# Antibody Fv variants against a Bacillales ABM domain protein

The target was an ABM domain-containing protein from Bacillales, and the sequence used may represent a single domain of it. The site combined a helical surface, bearing both charged and nonpolar side chains, with the neighbouring β-strands and loop residues.

Target sequence: MIIIHAFLKVEPIHRNEFLEQAKKVTMPSQEEEGNISYQFFEDPEQPNEFVFIEKWKDQAAITYHEQTSHFKTFVSNVPGLLREPLHVELFEAAARQ

Starting Fv: VH: EVQLVQSGAEVKKPGSSVKVSCKASGGIFKNYIFSWVRQAPGQGLEWMGGILLIIGTINYAQKFQGRVTITADESTSTAYMELSSLRSEDTAVYYCARTLWYLYDEEIWGQGTLVTVSS VL: NFMLTQPHSVSESPGKTVTISCTRSSGSIADSFVYWYQQRPGSAPTTVIYRDNQRASGVPDRFSGSIDSSSNSASLTISGLKTEDEADYYCQSTGSSSTTLVFGGGTKLTVL

The two are predicted to dock like this:
């Protein structure tokens, strides 16, 4: 299992457009066979600071995701909405039983 | 501003090795895909291999498998390409380039490193 | 495991429009982002287009990129041609992994 955290600091004037883009990418990403989960959250103490928390079965799932139209649309439209470059963290993990 | 600065030109004998460095500025080094591309005189761009540290992935073009080694040092923000068993046909300009993984922003190219293999 | 095919050369007069094609041999051109690079003699390549149709920093708006899924190709279009546009142009796509690149053979643009 691979976990991705994508951190986005959104310009306040662009908040509504960002939320539209985030919603557009979320459901199609959740429908991918290799997706375990795909959600975004906002920091309640830091308005317009968001994180996508993504869980993927393996690297092949991530490679497939990067080829989808919903991914390509998101990465084309979102960078211009941010007040600083997007930051990504990646973890290889297994759930404890 | 992002810049890639490569090591200087080298003259090598057949059968030796060369190691080219590519020092990056700006951004979080491990989040970038670093690519090595060469260009022989009068020829097109030829991909040699690439590295992405955050995933731990290294891939090589089949043509160079067994002769090329790509490494990176996060502490110095430097990527390396080493080509062994040099031949005269390895005479080329060697480029490094980078793009941000996951976003695929504009590719930034190093200035190139001329490697001349002569007997 | 695919190739990108470009014409070896194209030519056109100043002020006119040229389109350089980049055709993918197998799989869909839409499966990855297409990049376009400009290379003048003696210089390193520089990015003109990234993410299919985004102009790189400092690139004039007379340069544009597009994707055509029906012909399985990408195109670089340069309108209002200037003599300074004379260069080699390469398309590039990612292969089976994000660290694997595939380059087209390059196109020499001559501005007559």
């Amino acid at each position: 299992m691979i976990i991705i955290h994508a951190f986005l600091k959104v310009e306040p004037i662009h908040r509504n457009e960002f939320l539209e883009q985030a919603k557009k990418v979320t459901m199609p990403s959740q429908e991918e066979e290799g997706n375990i989960s795909y959600q975004f959250f906002e920091d309640p103490e830091q308005p317009n600071e968001f994180v996508f928390i993504e869980k993927w079965k393996d690297q092949a799932a991530i490679t497939y995701h990067e080829q989808t139209s919903h991914f390509k649309t998101f990465v084309s439209n979102v960078p211009g909405l941010l007040r600083e470059p997007l930051h990504v963290e990646l973890f290889e993990a297994a759930a404890r039983q | 501003e992002v810049q890639l600065v490569q090591s200087g030109a080298e003259v090598k004998k057949p059968g030796s090795s060369v190691k080219v460095s590519c020092k990056a500025s700006g951004g979080i080094f491990k989040n970038y895909i670093f690519s090595w591309v060469r260009q022989a005189p009068g020829q097109g761009l030829e991909w040699m291999g690439g590295i992405l540290l955050i995933i731990g992935t290294i891939n090589y073009a089949q043509k160079f498998q067994g002769r090329v080694t790509i490494t990176a040092d996060e502490s110095t923000s430097t990527a390396y390409m080493e080509l062994s068993s040099l031949r005269s046909e390895d005479t080329a300009v060697y480029y490094c380039a980078r793009t941000l993984w996951y976003l695929y922003d504009e590719e930034i190219w190093g200035q190139g490193t001329l490697v001349t293999v002569s007997s | 495991n695919f190739m990108l095919t470009q014409p070896h050369s194209v030519s056109e007069s100043p002020g006119k429009t040229v389109t350089i094609s980049c055709t993918r041999s197998s799989g869909s051109i839409a499966d990855s982002f297409v990049y376009w690079y400009q290379q003048r003699p003696g210089s390193a390549p520089t990015t003109v287009i990234y993410r299919d149709n985004q102009r790189a920093s400092g690139v004039p708006d007379r340069f544009s990129g597009s994707i055509d899924s029906s012909s399985n190709s990408a195109s670089l279009t340069i309108s209002g041609l200037k003599t300074e546009d004379e260069a080699d142009y390469y398309c590039q796509s990612t292969g089976s992994s994000s660290t694997t690149l595939v380059f087209g053979g390059g196109t020499k643009l001559t501005v007559l």

Structures and effects on binding were all computational calls, drawn from how a structure prediction model judged the interface, and none was measured. HC and LC denote the binder's heavy and light chains, and numbering runs sequentially along each chain shown.

In the starting model, CDR-H3 reached target Glu54, Glu66, Phe71, Val75, Leu86 and Leu90, while CDR-H2 lay against target Gln59 and Leu90. CDR-L1 and CDR-L2 gathered around target Lys72 and Val75. Each round introduced one substitution into the best design so far.

## The light chain at target Lys72 and Val75

In round 1, model output for LC A30G indicated unaltered binding to the target. This CDR-L1 residue hydrogen-bonded to target Lys72 through its backbone, and glycine did the same. The alanine methyl group therefore appeared dispensable, but its removal brought no advantage, and the starting design was retained.

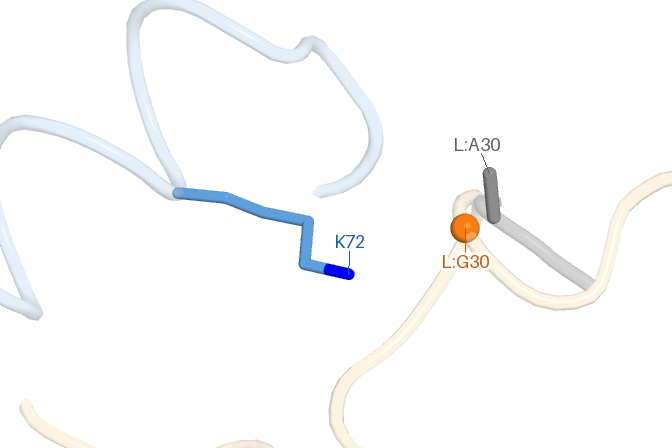
LC A30G beside target Lys72, with the old side chain in gray, the new residue in orange and the target in blue. These views use one predicted model apiece and draw its polar contacts as dashes; only those that persist from model to model count as bonds in the text.

Round 2, LC R51Y, gave a predicted worse binder and was not kept. In CDR-L2, arginine had both rested against target Val75 and donated a hydrogen bond to its backbone. Tyrosine preserved only the packing. The salt bridge from LC Asp52 to target Lys72 and the contact of LC Phe33 with target Val75 also disappeared, and new HC contacts with target His87 and Val88 evidently did not compensate.

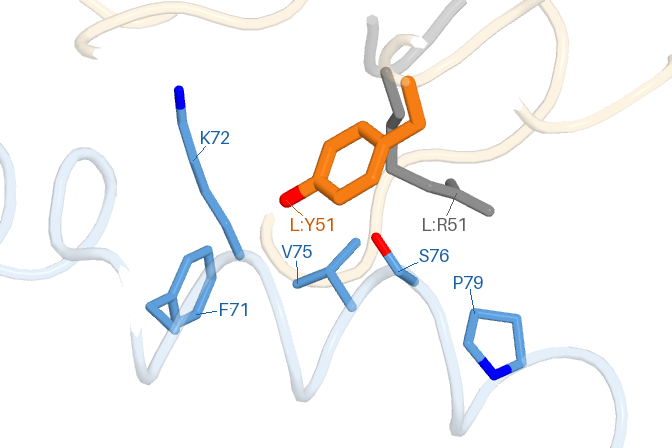
LC R51Y with target Phe71, Lys72, Val75, Ser76 and Pro79.

Computed against the best design so far, LC F33Q in round 3 was negative for binding. The CDR-L1 phenylalanine had lain across target Lys72 and Val75, whereas glutamine only grazed them. A flexible polar amide is probably a poor replacement for a ring against valine and the aliphatic stem of lysine. HC Ile55 also lost its packing against target Gln59, although HC Asn31 and Trp101 gained contacts with target Val88. Phenylalanine stayed.

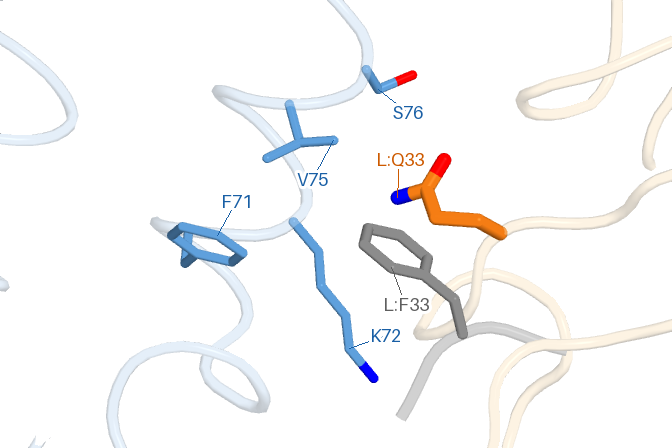
LC F33Q with target Phe71, Lys72, Val75 and Ser76.

For LC D52R in round 4, the model predicted impaired binding. The CDR-L2 aspartate had formed a salt bridge with target Lys72, while arginine made only a glancing contact with target Ser76. The backbone hydrogen bonds from LC Ala30 and Ser32 to that lysine were lost too, suggesting that the charge reversal disrupted the whole arrangement around its ammonium group. Added HC contacts with target Gln59 and Val88 did not rescue the variant, which was dropped.

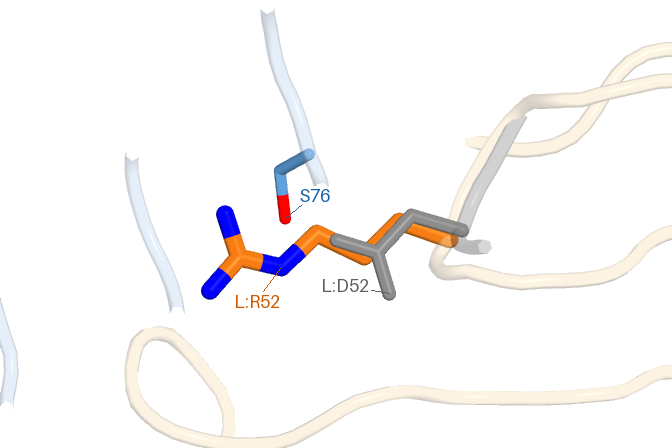
LC D52R near target Ser76, with the earlier binder superimposed on the new pose.

## CDR-H3, CDR-L3 and CDR-H2

Round 5, HC W101V, produced no predicted change in binding. The CDR-H3 tryptophan had hydrogen-bonded to target Glu66 and leaned on target Leu90, and valine kept only the latter contact. Meanwhile, HC Asn31 gained a hydrogen bond to the backbone of target Val88, and HC Tyr102 packed against the same residue. Either the indole hydrogen bond contributed little or these gains offset its loss. Tryptophan was retained.

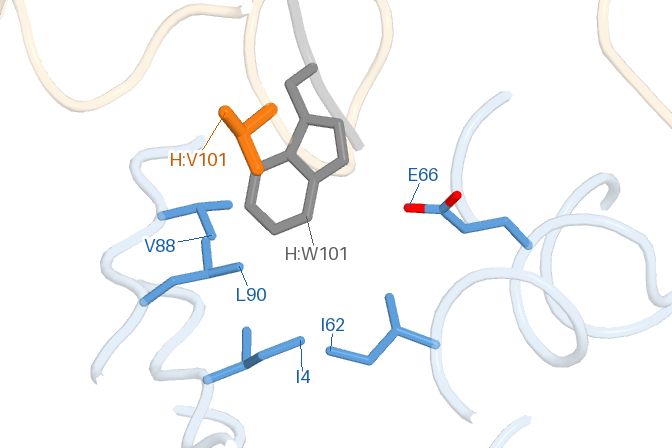
HC W101V among target Ile4, Ile62, Glu66, Val88 and Leu90.

In round 6, the computed effect of LC S96Y relative to the best design so far was flat. Serine in CDR-L3 had scarcely reached target Thr63, and the much larger tyrosine merely brushed target Thr63 and Gln67. HC Trp101 gained packing against target Val88, but the new ring itself apparently found little surface to cover. It was not carried forward.

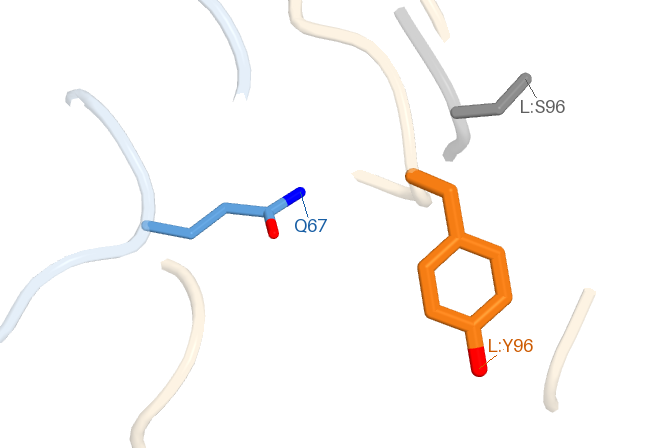
LC S96Y near target Gln67.

Model output for HC I54W in round 7 showed unaltered binding, so isoleucine remained. Both side chains sat against target Leu90 from CDR-H2, and the variant added a hydrogen bond from HC Asn31 to the backbone of target Val88. The position seemed to tolerate a larger hydrophobic residue without offering it another partner.

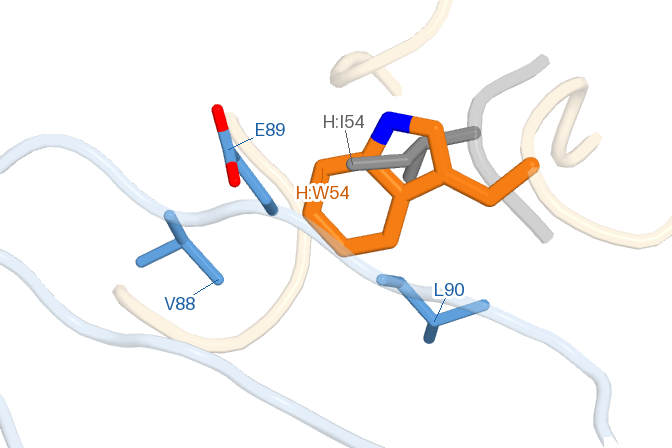
HC I54W alongside target Val88, Glu89 and Leu90.

## The helical surface from target Glu66 to Val75

Round 8, LC F33Y, yielded a binder predicted to be worse. Phenylalanine had contacted both target Lys72 and Val75, but tyrosine held only Lys72. The added hydroxyl may have shifted the ring away from the nonpolar valine. Together with the glutamine variant, this suggested a preference for a wholly nonpolar ring, and phenylalanine was again kept.

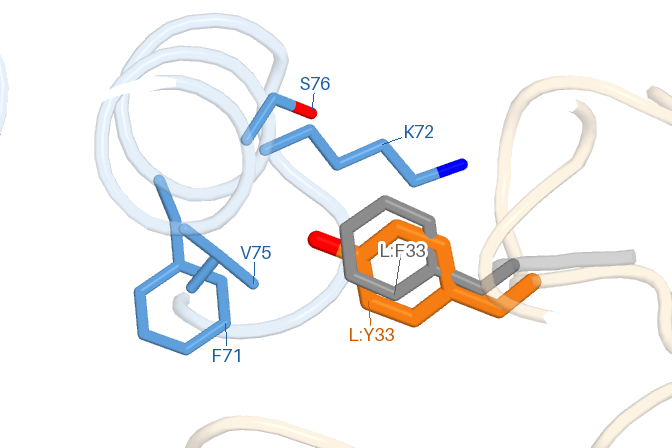
LC F33Y with target Phe71, Lys72, Val75 and Ser76.

Compared with the best design so far, LC R51F in round 9 was computed to be negative for binding and was set aside. Like tyrosine, phenylalanine packed against target Val75 but lacked arginine's hydrogen bond to its backbone. This time the neighbouring contacts survived, and HC Leu103 gained one with target Phe71. The missing hydrogen bond, perhaps along with the missing charge, was thus the likeliest common cause for both aromatic variants.

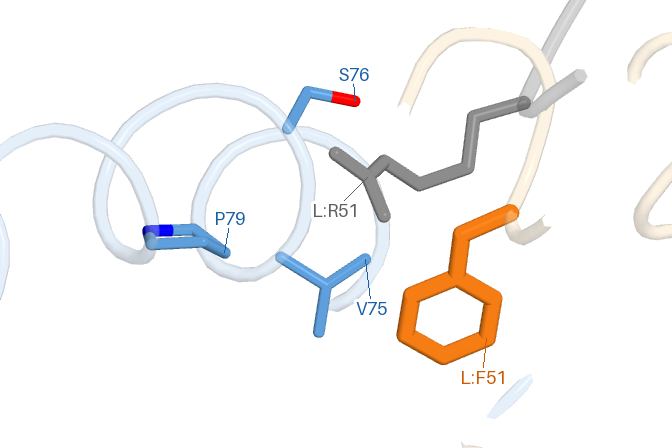
LC R51F with target Val75, Ser76 and Pro79.

In round 10, model output for HC Y104F indicated improved binding to the target. The CDR-H3 ring still lay against target Glu66 and Phe71, although the hydroxyl and its hydrogen bond to Glu66 were gone. Elsewhere, HC Trp101 reached target Ile4, HC Tyr102 packed against target Val88, and HC Asn31 bonded to the Val88 backbone. A hydroxyl at an interface must repay the cost of shedding water and can constrain its ring, so removing it may have let the loop settle more favorably. This variant became the best design so far.

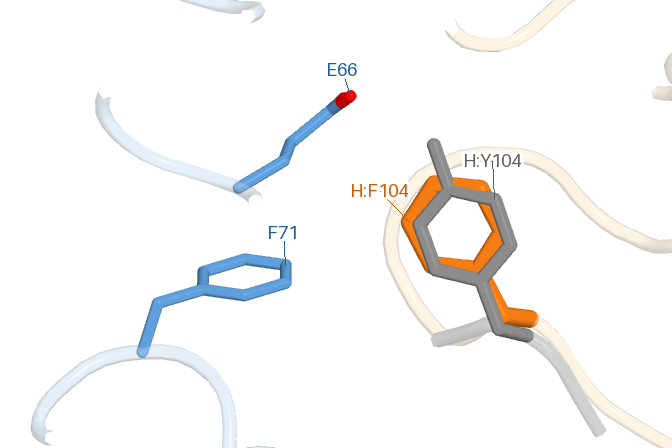
HC Y104F against target Glu66 and Phe71.

## CDR-L1 and the middle of CDR-H3

Round 11, LC A30Q, brought no change in predicted binding. Glutamine preserved the backbone hydrogen bond to target Lys72, and its longer side chain added no contact. As with glycine, the main chain appeared to do the work, and alanine was left in place.

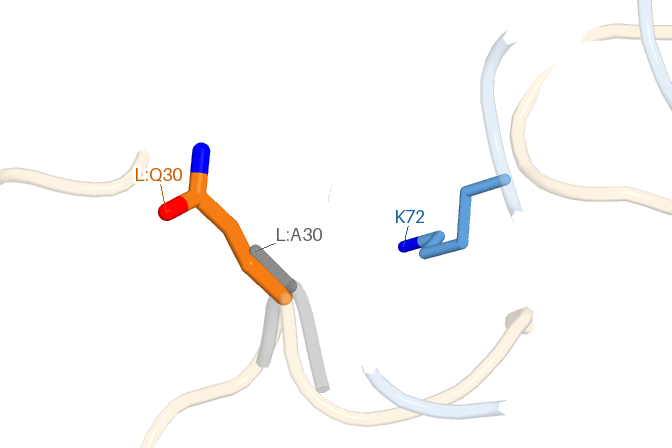
LC A30Q beside target Lys72.

Computed against the best design so far, HC L103R in round 12 was strongly negative for binding. The CDR-H3 leucine had nestled against target Val75 and Leu86. Arginine left Val75 and lay along target Pro85 and Leu86, while HC Trp101 lost its contact with target Ile4. The size of the penalty probably reflected the cost of placing a charged group among nonpolar residues with no counter-charge. The substitution was discarded.

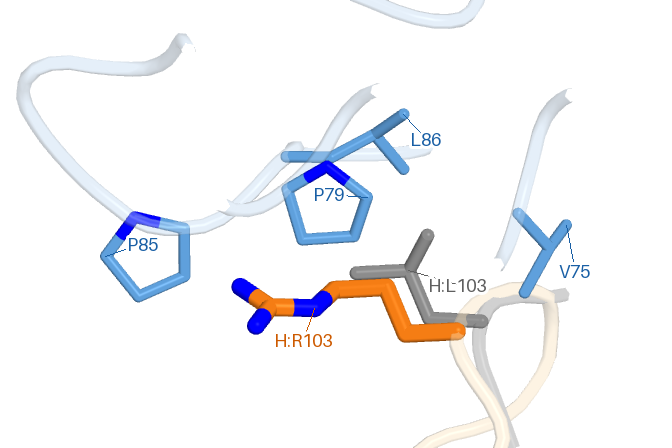
HC L103R with target Val75, Pro79, Pro85 and Leu86.

For LC A30D in round 13, the model predicted unaltered binding. The backbone hydrogen bond to target Lys72 persisted, but the new carboxylate formed no salt bridge with it. An acid near a lysine evidently need not help, presumably because it must also point toward the charge. Alanine was retained.

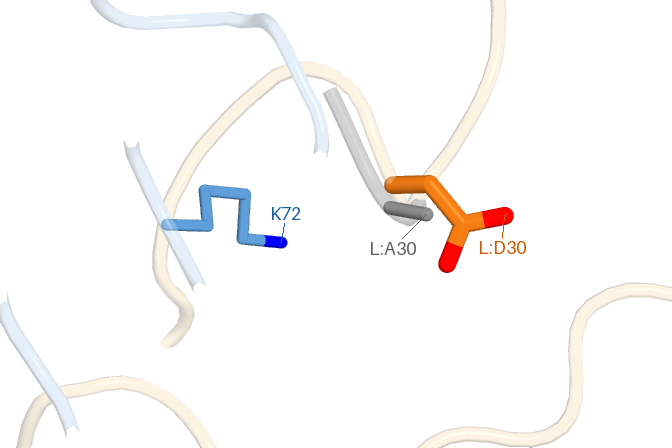
LC A30D beside target Lys72.

Round 14, HC L103F, gave a predicted better binder. Phenylalanine kept leucine's contacts with target Val75 and Leu86 and extended to target Leu8, Val78, Pro79 and Leu82. These residues appeared to line a hydrophobic pocket that leucine had only partly filled, a reading that also fitted the large penalty for arginine. HC Ile28 and Ile54 additionally met target His87 and Val88, respectively. The substitution was carried forward, making HC Y104F + L103F the best design so far.

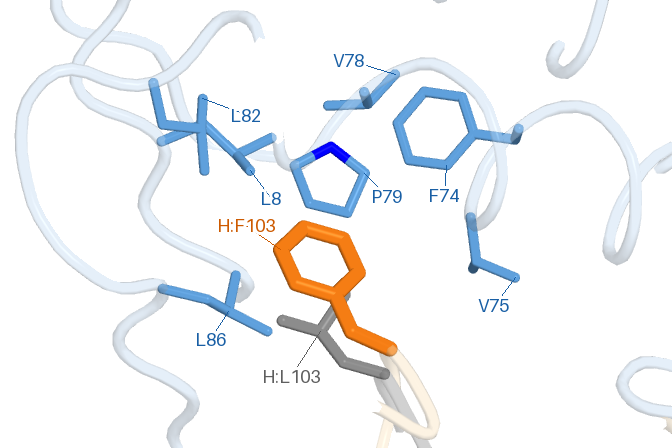
HC L103F among target Leu8, Phe74, Val75, Val78, Pro79, Leu82 and Leu86.

## The loops around CDR-H3

In round 15, the computed effect of LC S97Y relative to the best design so far was negative. Serine and tyrosine at this CDR-L3 position each made only marginal contact with target Thr63, and no other interaction changed. The contacts did not explain the result. Serine stayed.

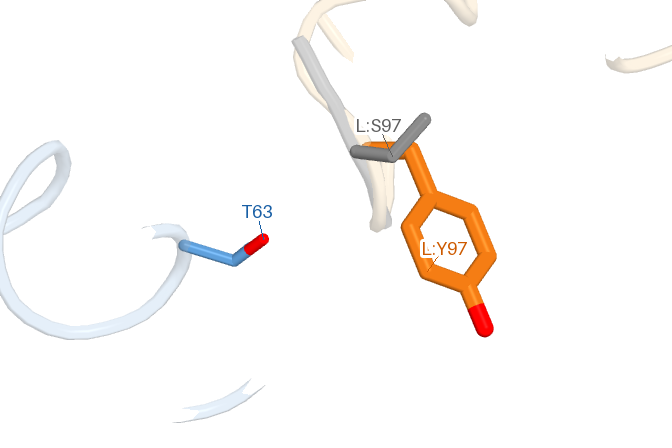
LC S97Y near target Thr63.

Model output for LC S32T in round 16 pointed to impaired binding, and it was not adopted. Both residues hydrogen-bonded to target Lys72 through the CDR-L1 backbone, and HC Phe103 even gained a contact with target Phe74. Threonine's branched side chain might have crowded the loop, but the contacts themselves offered no explanation.

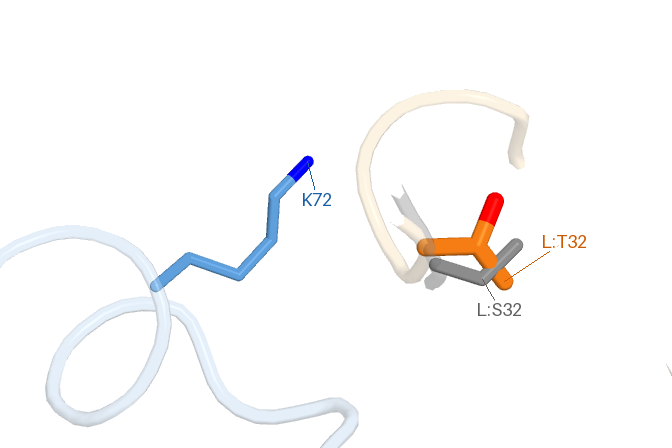
LC S32T beside target Lys72.

Round 17, HC I55M, produced a binder predicted to be better and was kept. Isoleucine in CDR-H2 had touched only target Gln59. Methionine maintained that packing, added a hydrogen bond from its own backbone to Gln59, and reached target Ile62 and Leu90. Its longer, unbranched side chain probably gave access to nonpolar surface between the helix and the strand. LC Gln54 also gained a hydrogen bond to the backbone of target Ser76.

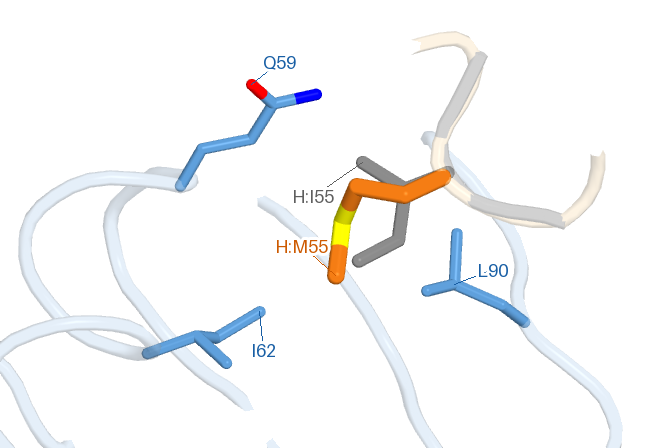
HC I55M with target Gln59, Ile62 and Leu90.

## The whole interface

The best design overall carried HC I55M + L103F + Y104F with an unchanged LC. Its predicted binding was far better than that of the starting Fv, and its interface was modelled with confidence.

Final Fv: VH: EVQLVQSGAEVKKPGSSVKVSCKASGGIFKNYIFSWVRQAPGQGLEWMGGILLIMGTINYAQKFQGRVTITADESTSTAYMELSSLRSEDTAVYYCARTLWYFFDEEIWGQGTLVTVSS VL: NFMLTQPHSVSESPGKTVTISCTRSSGSIADSFVYWYQQRPGSAPTTVIYRDNQRASGVPDRFSGSIDSSSNSASLTISGLKTEDEADYYCQSTGSSSTTLVFGGGTKLTVL

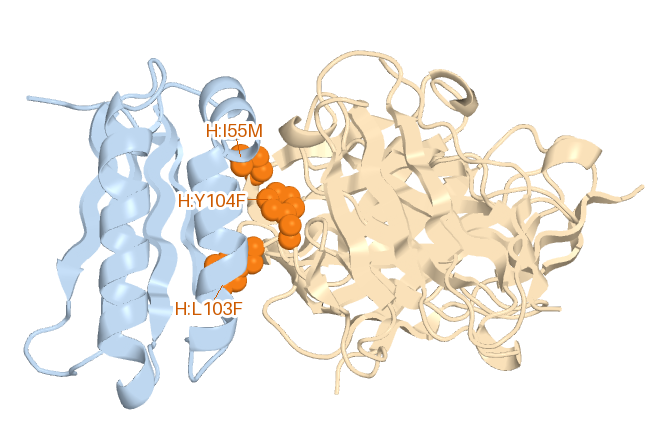
The whole final complex, with the target in pale blue, the binder in pale orange and the side chains of HC I55M + L103F + Y104F as orange spheres.

## What this target wants from a binder

The predictions favored an aromatic, largely nonpolar CDR-H3. HC position 103 was best served by phenylalanine, set against target Val75, Val78, Pro79, Leu82 and Leu86. At HC position 104, phenylalanine was preferred to tyrosine against target Glu66 and Phe71, even at the price of a hydrogen bond. HC position 101 accepted valine as well as tryptophan in the starting background. HC Tyr102 bonded to target Glu54 and covered the adjacent strands, although its contribution was never tested by substitution. In CDR-H2, the predictions favored the reach of methionine at position 55 and did not distinguish isoleucine from tryptophan at position 54.

On the LC, they favored preserving the arrangement around target Lys72 and Val75: an acid at position 52 for the salt bridge, arginine at position 51 to bond with the target backbone, phenylalanine at position 33 to cover both residues, and serine at position 32. LC position 30 acted through its backbone and tolerated glycine, glutamine and aspartate.

The predictions argued most strongly against arginine in the hydrophobic pocket at HC position 103. They also disfavored charge reversal at LC position 52, aromatic residues at LC position 51, polar groups at LC position 33 and threonine at LC position 32. Tyrosine at the CDR-L3 fringe was neutral or harmful, and added bulk was favored only where it reached further nonpolar target surface.